Nanobody design against a bacterial polyhydroxyalkanoic acid synthase

The starting design was a nanobody that sat on a largely hydrophobic surface of a bacterial polyhydroxyalkanoic acid synthase, held mainly by its CDR3 loop.

Target sequence, possibly a single domain: MHIQVPYKHSKDKLDAYNKTKSIITSDYFNQWDVEVEIECAEEHPRIIVQGSGFRLQVNFEETSCEAYLELGLKYKLFQGIIEKKITNELSRKL

Starting nanobody: QVQLQESGGGLVQPGGSLRLSCAASGSISSIDVMGWYRQTPGNQRELVATISDGGSTLYADSLKGRFTISRENAENTVYLQMNSLKPEDTAIYYCKYAQPVGLLGILEYWGQGTQVTVSS

Computed backbone of the complex, before any changes:
Amino acid sequence: MHIQVPYKHSKDKLDAYNKTKSIITSDYFNQWDVEVEIECAEEHPRIIVQGSGFRLQVNFEETSCEAYLELGLKYKLFQGIIEKKITNELSRKL
Amino acid sequence: QVQLQESGGGLVQPGGSLRLSCAASGSISSIDVMGWYRQTPGNQRELVATISDGGSTLYADSLKGRFTISRENAENTVYLQMNSLKPEDTAIYYCKYAQPVGLLGILEYWGQGTQVTVSS
Repeated sequence: MHIQVPYKHSKDKLDAYNKTKSIITSDYFNQWDVEVEIECAEEHPRIIVQGSGFRLQVNFEETSCEAYLELGLKYKLFQGIIEKKITNELSRKL
Repeated sequence: QVQLQESGGGLVQPGGSLRLSCAASGSISSIDVMGWYRQTPGNQRELVATISDGGSTLYADSLKGRFTISRENAENTVYLQMNSLKPEDTAIYYCKYAQPVGLLGILEYWGQGTQVTVSS
């Protein structure tokens, strides 16, 4: 699943990356008992979140962030609402 | 907090039918999924069927055609119609209620289980 979010509140891709990095932390997911491994690569820039049953990759392009989401069976039942929640959160912050 | 009350299990002969019911109460979400899982000793719980608030269903491939899940939204009750029962369908059947929370959180609630035994 691919989500594209144009920047509205970010100066450039590095600004969007730094904002997202400060929000998407292990503590952010722990509040819902979701354990994740997070990889942040400033050189792209890119953030990868790997959890049980999902993988989220966010690539920060020149004018938009491009999020790629892979969902296992547990999450597939809620795929539409998850997609909407991610899109809304990114659009509001970036 | 969601409470689940299951009913309808029991002993049946091969080829027989049973209808399981599960009523959910408490903090029910307008967006949720209810379903049935089953478990035999020494094995993990396996999916039988799920149904969303919008009526979308998912079945385990091996059970297609014999089992039908349905839902009555006004009473938050899910049903599992089990036809042409075989001895290998013998298991504890668990009702599950799931609702999304936050960005990627899922709250899951399980019933206590009801025994289904298929034997002559």

Numbering runs sequentially along each chain, without an antibody scheme. In CDR3, Leu104 reached between the target's helices toward a strand, flanked by Leu103 and Ile106. From CDR1, Ile31 and Val33 met target Ile81, Leu77 and Phe78, while Leu58 of CDR2 touched target Leu73. All structures here, and every gain, loss or tie, were computed rather than measured. Each step mutated the best design so far and was compared with it.

1. I106F enlarged a CDR3 residue that lay against target Lys74, Tyr75 and Phe78. Predicted affinity fell, and the mutation was dropped. No reliable pose emerged, but a rigid aromatic ring may have fitted this spot poorly.

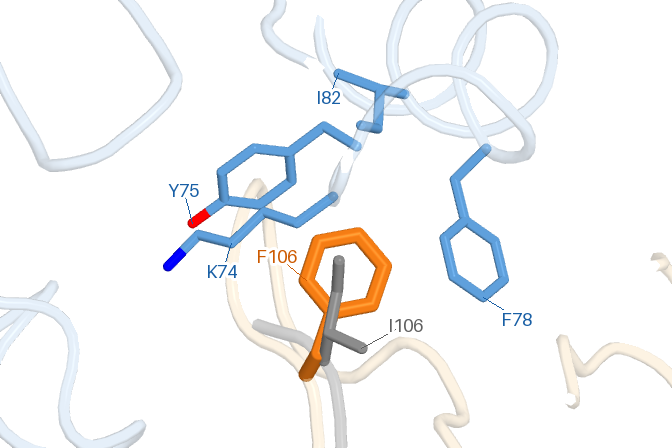
I106F beside target Lys74, Tyr75 and Phe78, with the old side chain gray, the new one orange and target residues blue. The close-ups each come from a single predicted structure, whose polar contacts are dashed; only those that persist from model to model count as bonds in the text.

2. G102L added a side chain to a CDR3 glycine whose backbone hydrogen-bonded to target Lys85. The variant scored far below the starting design and could not be placed confidently. The loop may have needed glycine's small size or backbone freedom.

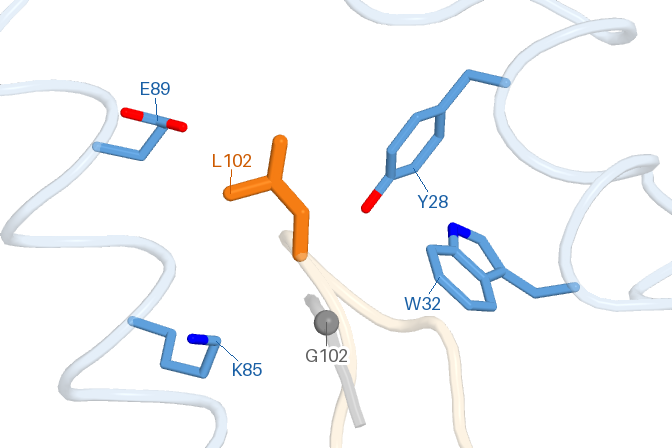
G102L with target Tyr28, Trp32 and Lys85.

3. P100D and L104R put charges into CDR3. Pro100 had touched target Phe78 and Ile81; Leu104 had contacted target Phe29, Phe54, Tyr75 and Ile82 and made a backbone hydrogen bond to Tyr75. The pair was predicted to impair binding severely. The pose was uncertain, though burying either charge among hydrophobic residues would probably be costly.

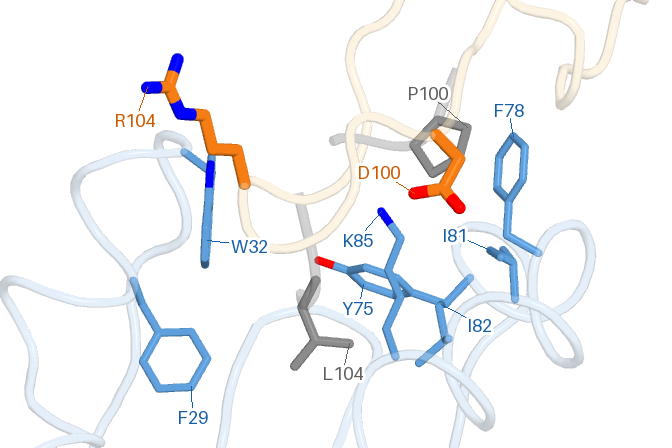
L104R and P100D, laid onto the earlier pose, with target Phe29, Tyr75, Phe78 and Ile82.

4. G102A added just a methyl group to the glycine bonded to target Lys85. It was expected to reduce affinity and was discarded. No dependable pose resulted, but even a minimal side chain seemed unwelcome.

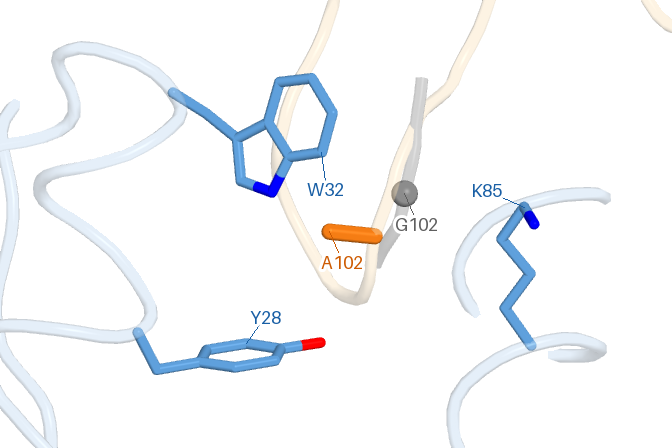
G102A with target Tyr28, Trp32 and Lys85.

5. L103Y replaced a leucine resting on target Tyr28, Lys85 and Ile86, while I106V shortened the side chain against target Lys74, Tyr75 and Phe78. Together they scored below the starting design. Without a trustworthy pose, added bulk at 103 could not be separated from lost reach at 106.

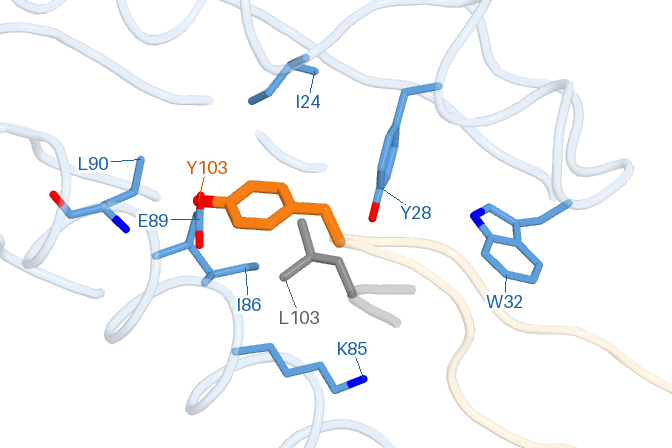
L103Y with target Tyr28, Lys85 and Ile86.

6. V33L lengthened the CDR1 residue on target Leu77 and Phe78, and L103Q made the contact with target Tyr28, Lys85 and Ile86 polar. Predicted affinity fell, so neither was kept. Placement was again uncertain; crowding at 33 or the loss of leucine at 103 could have been responsible.

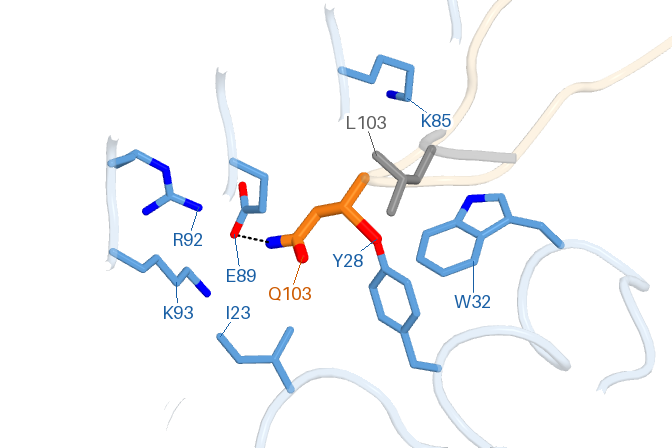
L103Q with target Tyr28, Trp32 and Lys85.

7. I106L moved the branch point of the side chain against target Lys74, Tyr75 and Phe78. It was expected to enhance affinity greatly and became the best design so far. Leu106 kept the same partners, and binder Leu58 gained contact with target Leu77. Since the size was unchanged, branching farther from the backbone probably gave a better fit.

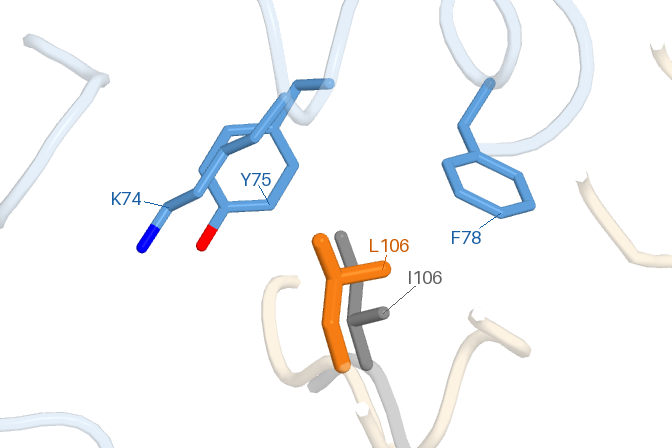
I106L with target Lys74, Tyr75 and Phe78.

8. G102A altered the glycine bonded to target Lys85, now with Leu106 present. Predicted affinity fell sharply, and glycine stayed. Ala102 kept the hydrogen bond and touched target Tyr28 and Trp32, while binder Leu103 and Leu104 reached target Glu89 and Leu69, respectively. These extra contacts did not explain the loss, which may have reflected loop strain.

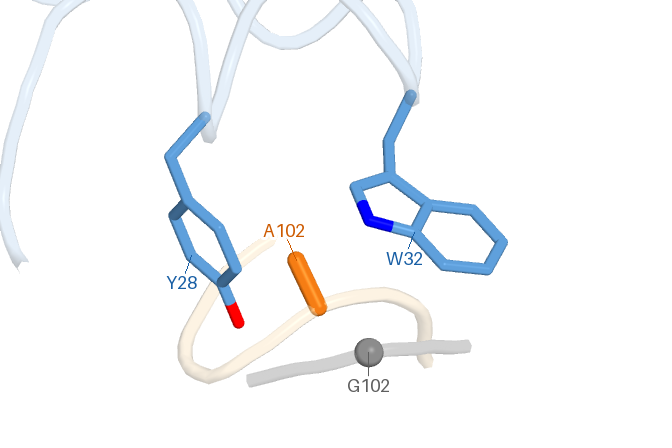
G102A with target Tyr28 and Trp32.

9. P100A removed the proline ring, which by then rested only on target Phe78. The mutation was predicted to impair binding and was set aside. Ala100 still touched Phe78, suggesting that proline also served to hold CDR3 in shape.

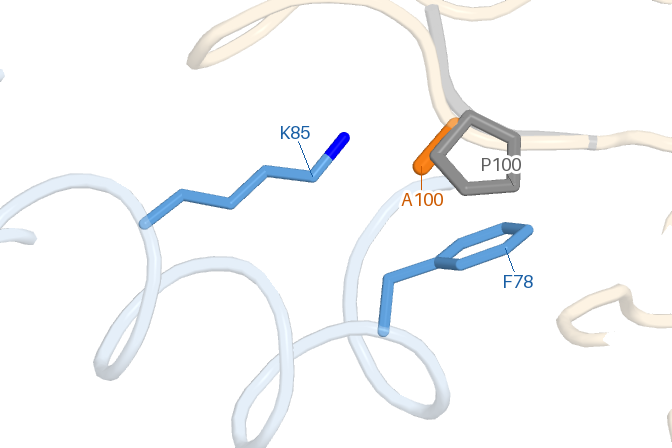
P100A with target Phe78 and Lys85.

10. T57E changed a CDR2 residue grazing target Leu77, and G102N replaced the glycine bonded to target Lys85. The pair scored far below the best design so far. Glu57 remained peripheral, while Asn102 met target Trp32 and lost the hydrogen bond. Earlier steps made position 102 the likelier cause, although it was not isolated here.

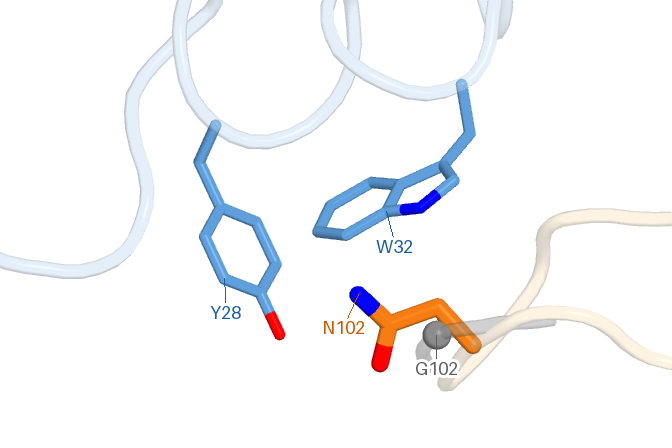
G102N with target Tyr28 and Trp32.

11. S56N altered a CDR2 residue at the fringe of target Leu77, and L106I restored isoleucine against target Lys74, Tyr75 and Phe78. Predicted affinity fell steeply, with no convincing pose. Undoing step 7 could account for this, leaving the effect of Asn56 unknown.

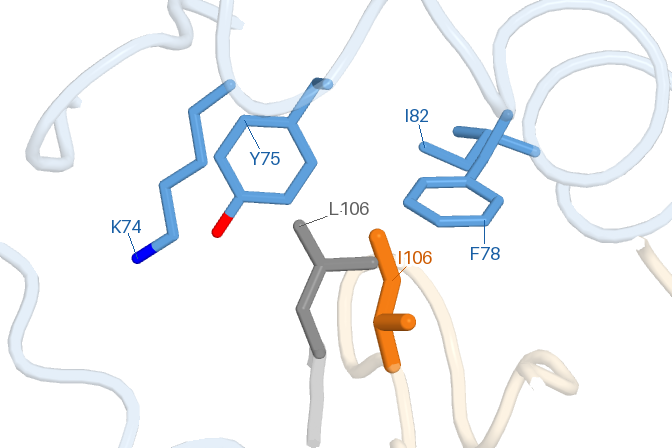
L106I with target Lys74, Tyr75 and Phe78.

12. V101P replaced the CDR3 valine lying on target Trp32. It was expected to reduce affinity greatly and was rejected. The model found no secure placement; proline restricts the backbone and removes its amide hydrogen, which may have distorted the loop.

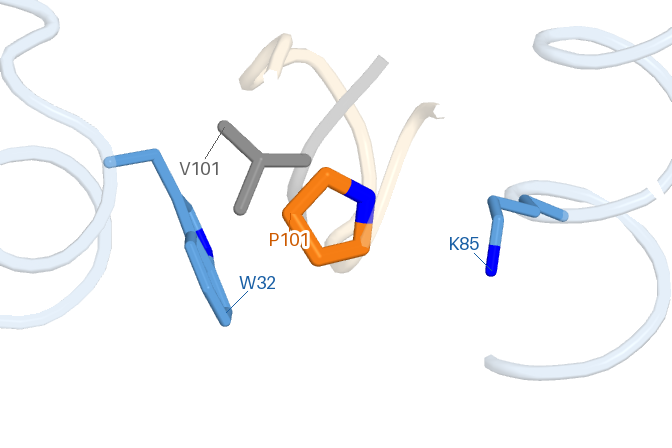
V101P with target Trp32 and Lys85.

13. T50I in CDR2 and Q99M in CDR3 made two residues more hydrophobic; they had only brushed target Leu77 and Phe78, respectively. Predicted affinity was essentially unchanged, and neither was kept. Ile50 settled against Leu77 as binder Leu58 lost it, perhaps an even trade. Met99 stayed marginal, and binder Leu104 gained target Leu69.

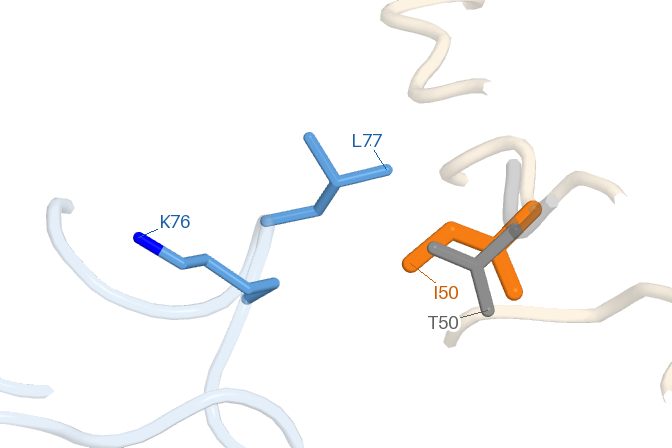
T50I with target Lys76 and Leu77.

14. D32N neutralized a CDR1 residue skimming target Phe78. L104F enlarged a leucine that by then contacted target Phe54 and Ile82, with its backbone bonded to target Tyr75. The pair was predicted to improve binding, and both were carried forward. Phe104 kept those interactions and added packing against target Phe29, Val34, Leu69 and Tyr75, though binder Leu103 lost target Tyr28. Asn32 stayed peripheral, so fuller filling of the hydrophobic pocket was a plausible, but unisolated, cause.

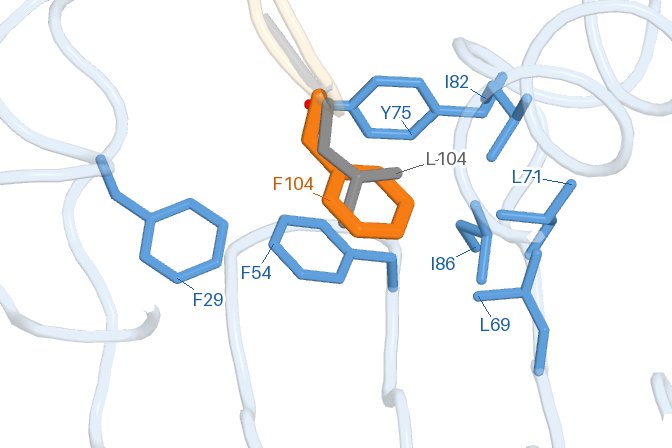
L104F with target Phe29, Phe54, Leu69, Tyr75 and Ile82.

15. A98S added a hydroxyl to a CDR3 residue on target Phe78, and G105I gave a side chain to a glycine that scarcely reached target Trp32 and Val34. The variant scored above the best design so far and replaced it. Ser98 retained Phe78, while Ile105 covered target Tyr28, Phe29, Trp32 and Val34. Binder Leu103 gained a backbone hydrogen bond to target Tyr28 as Gly102 lost its bond to target Lys85, and Phe104 traded packing on target Tyr75 for Leu56. Covering the aromatic patch probably helped, though the mutations were not tested separately.

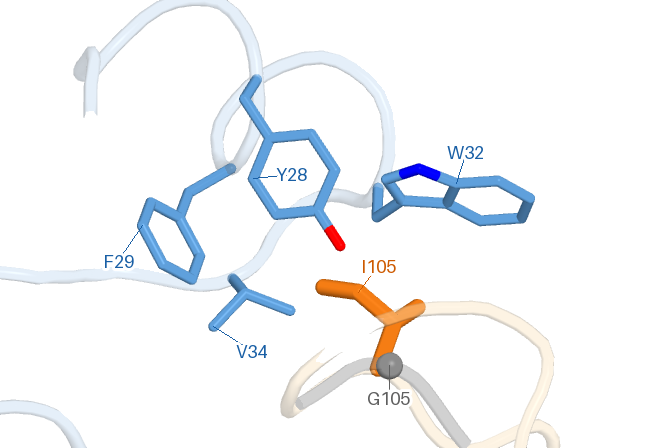
G105I with target Tyr28, Phe29, Trp32 and Val34.

16. P100F replaced the proline on target Phe78, and L106F the leucine against target Lys74, Tyr75 and Phe78. Predicted affinity fell sharply, and both were dropped. Phe100 added target Ile81 and Lys85, and binder Phe104 regained Tyr75. However, Phe106 lost Lys74, while binder Leu58 and Leu103 lost target Lys76 and Lys85, respectively. The rings may have pushed the loop out of position.

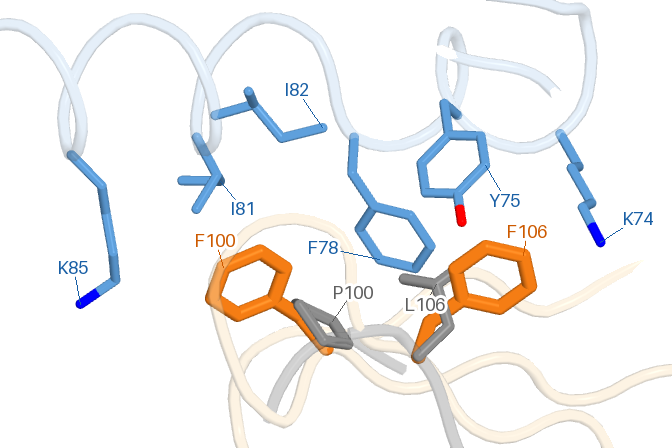
L106F and P100F with target Tyr75, Phe78, Ile81 and Lys85.

17. Q99G removed a side chain grazing target Phe78, and G102A changed a glycine now only lightly touching target Tyr28 and Lys85. The pair was predicted to impair binding severely and gave no reliable pose. This agreed with a need for glycine at 102, although added flexibility at 99 may have contributed.

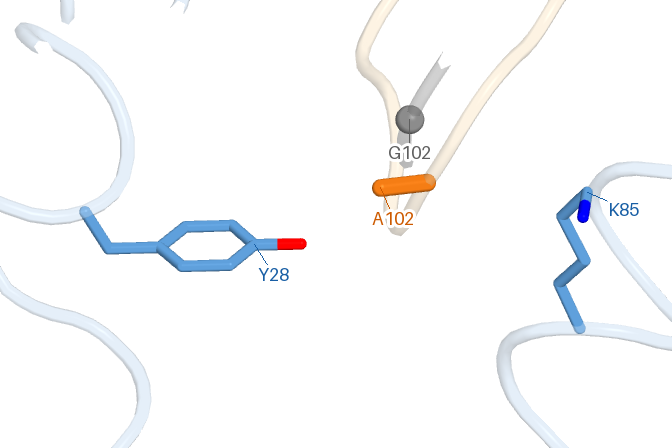
G102A with target Tyr28 and Lys85.

18. I105L reshaped the side chain covering target Tyr28, Phe29, Trp32 and Val34. It scored far below the best design so far. Leu105 lost Phe29, although binder Ile31 and Phe104 gained target Phe78 and Tyr75, respectively. In contrast to position 106, this site apparently suited branching next to the backbone.

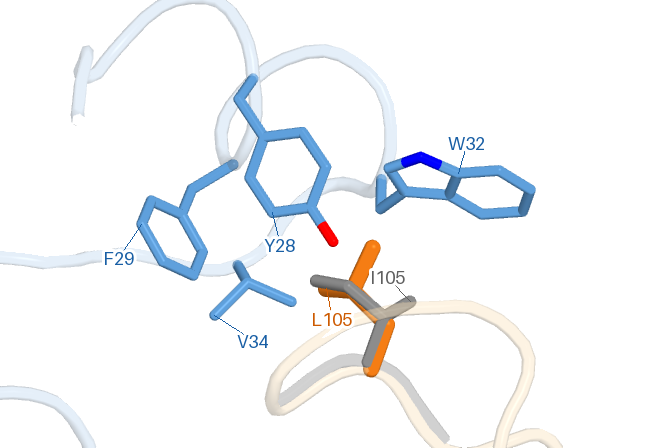
I105L with target Tyr28, Phe29, Trp32 and Val34.

The best design overall came from step 15 and carried D32N, A98S, L104F, G105I and I106L. It scored far above the start, with a confidently predicted interface.

Final nanobody: QVQLQESGGGLVQPGGSLRLSCAASGSISSINVMGWYRQTPGNQRELVATISDGGSTLYADSLKGRFTISRENAENTVYLQMNSLKPEDTAIYYCKYSQPVGLFILLEYWGQGTQVTVSS

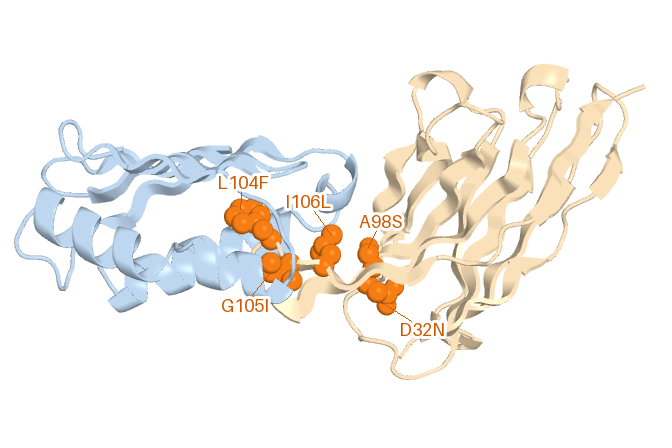
The final complex, with the target pale blue, the binder pale orange and side chains differing from the start as orange spheres.

For this target, the predictions favored a closely fitted hydrophobic CDR3, with three neighboring positions at its core. Position 104 suited phenylalanine, filling the pocket of target Phe29, Phe54, Leu56, Leu69 and Ile82. Position 105 suited isoleucine, against target Tyr28, Phe29, Trp32 and Val34. Position 106 suited leucine, against target Lys74, Tyr75 and Phe78. Binder Leu103 and Phe104 supplied backbone hydrogen bonds, while Val33, Ser52 and Leu58 supported the interface around target Leu77.

The predictions also favored keeping the nanobody's Pro100, Val101, Gly102 and Leu103. They argued against any tested side chain at 102, proline at 101, paired charges at 100 and 104, phenylalanine at 106, and swapping leucine and isoleucine at 105 or 106. Side-chain shape appeared to matter more than simply adding contacts.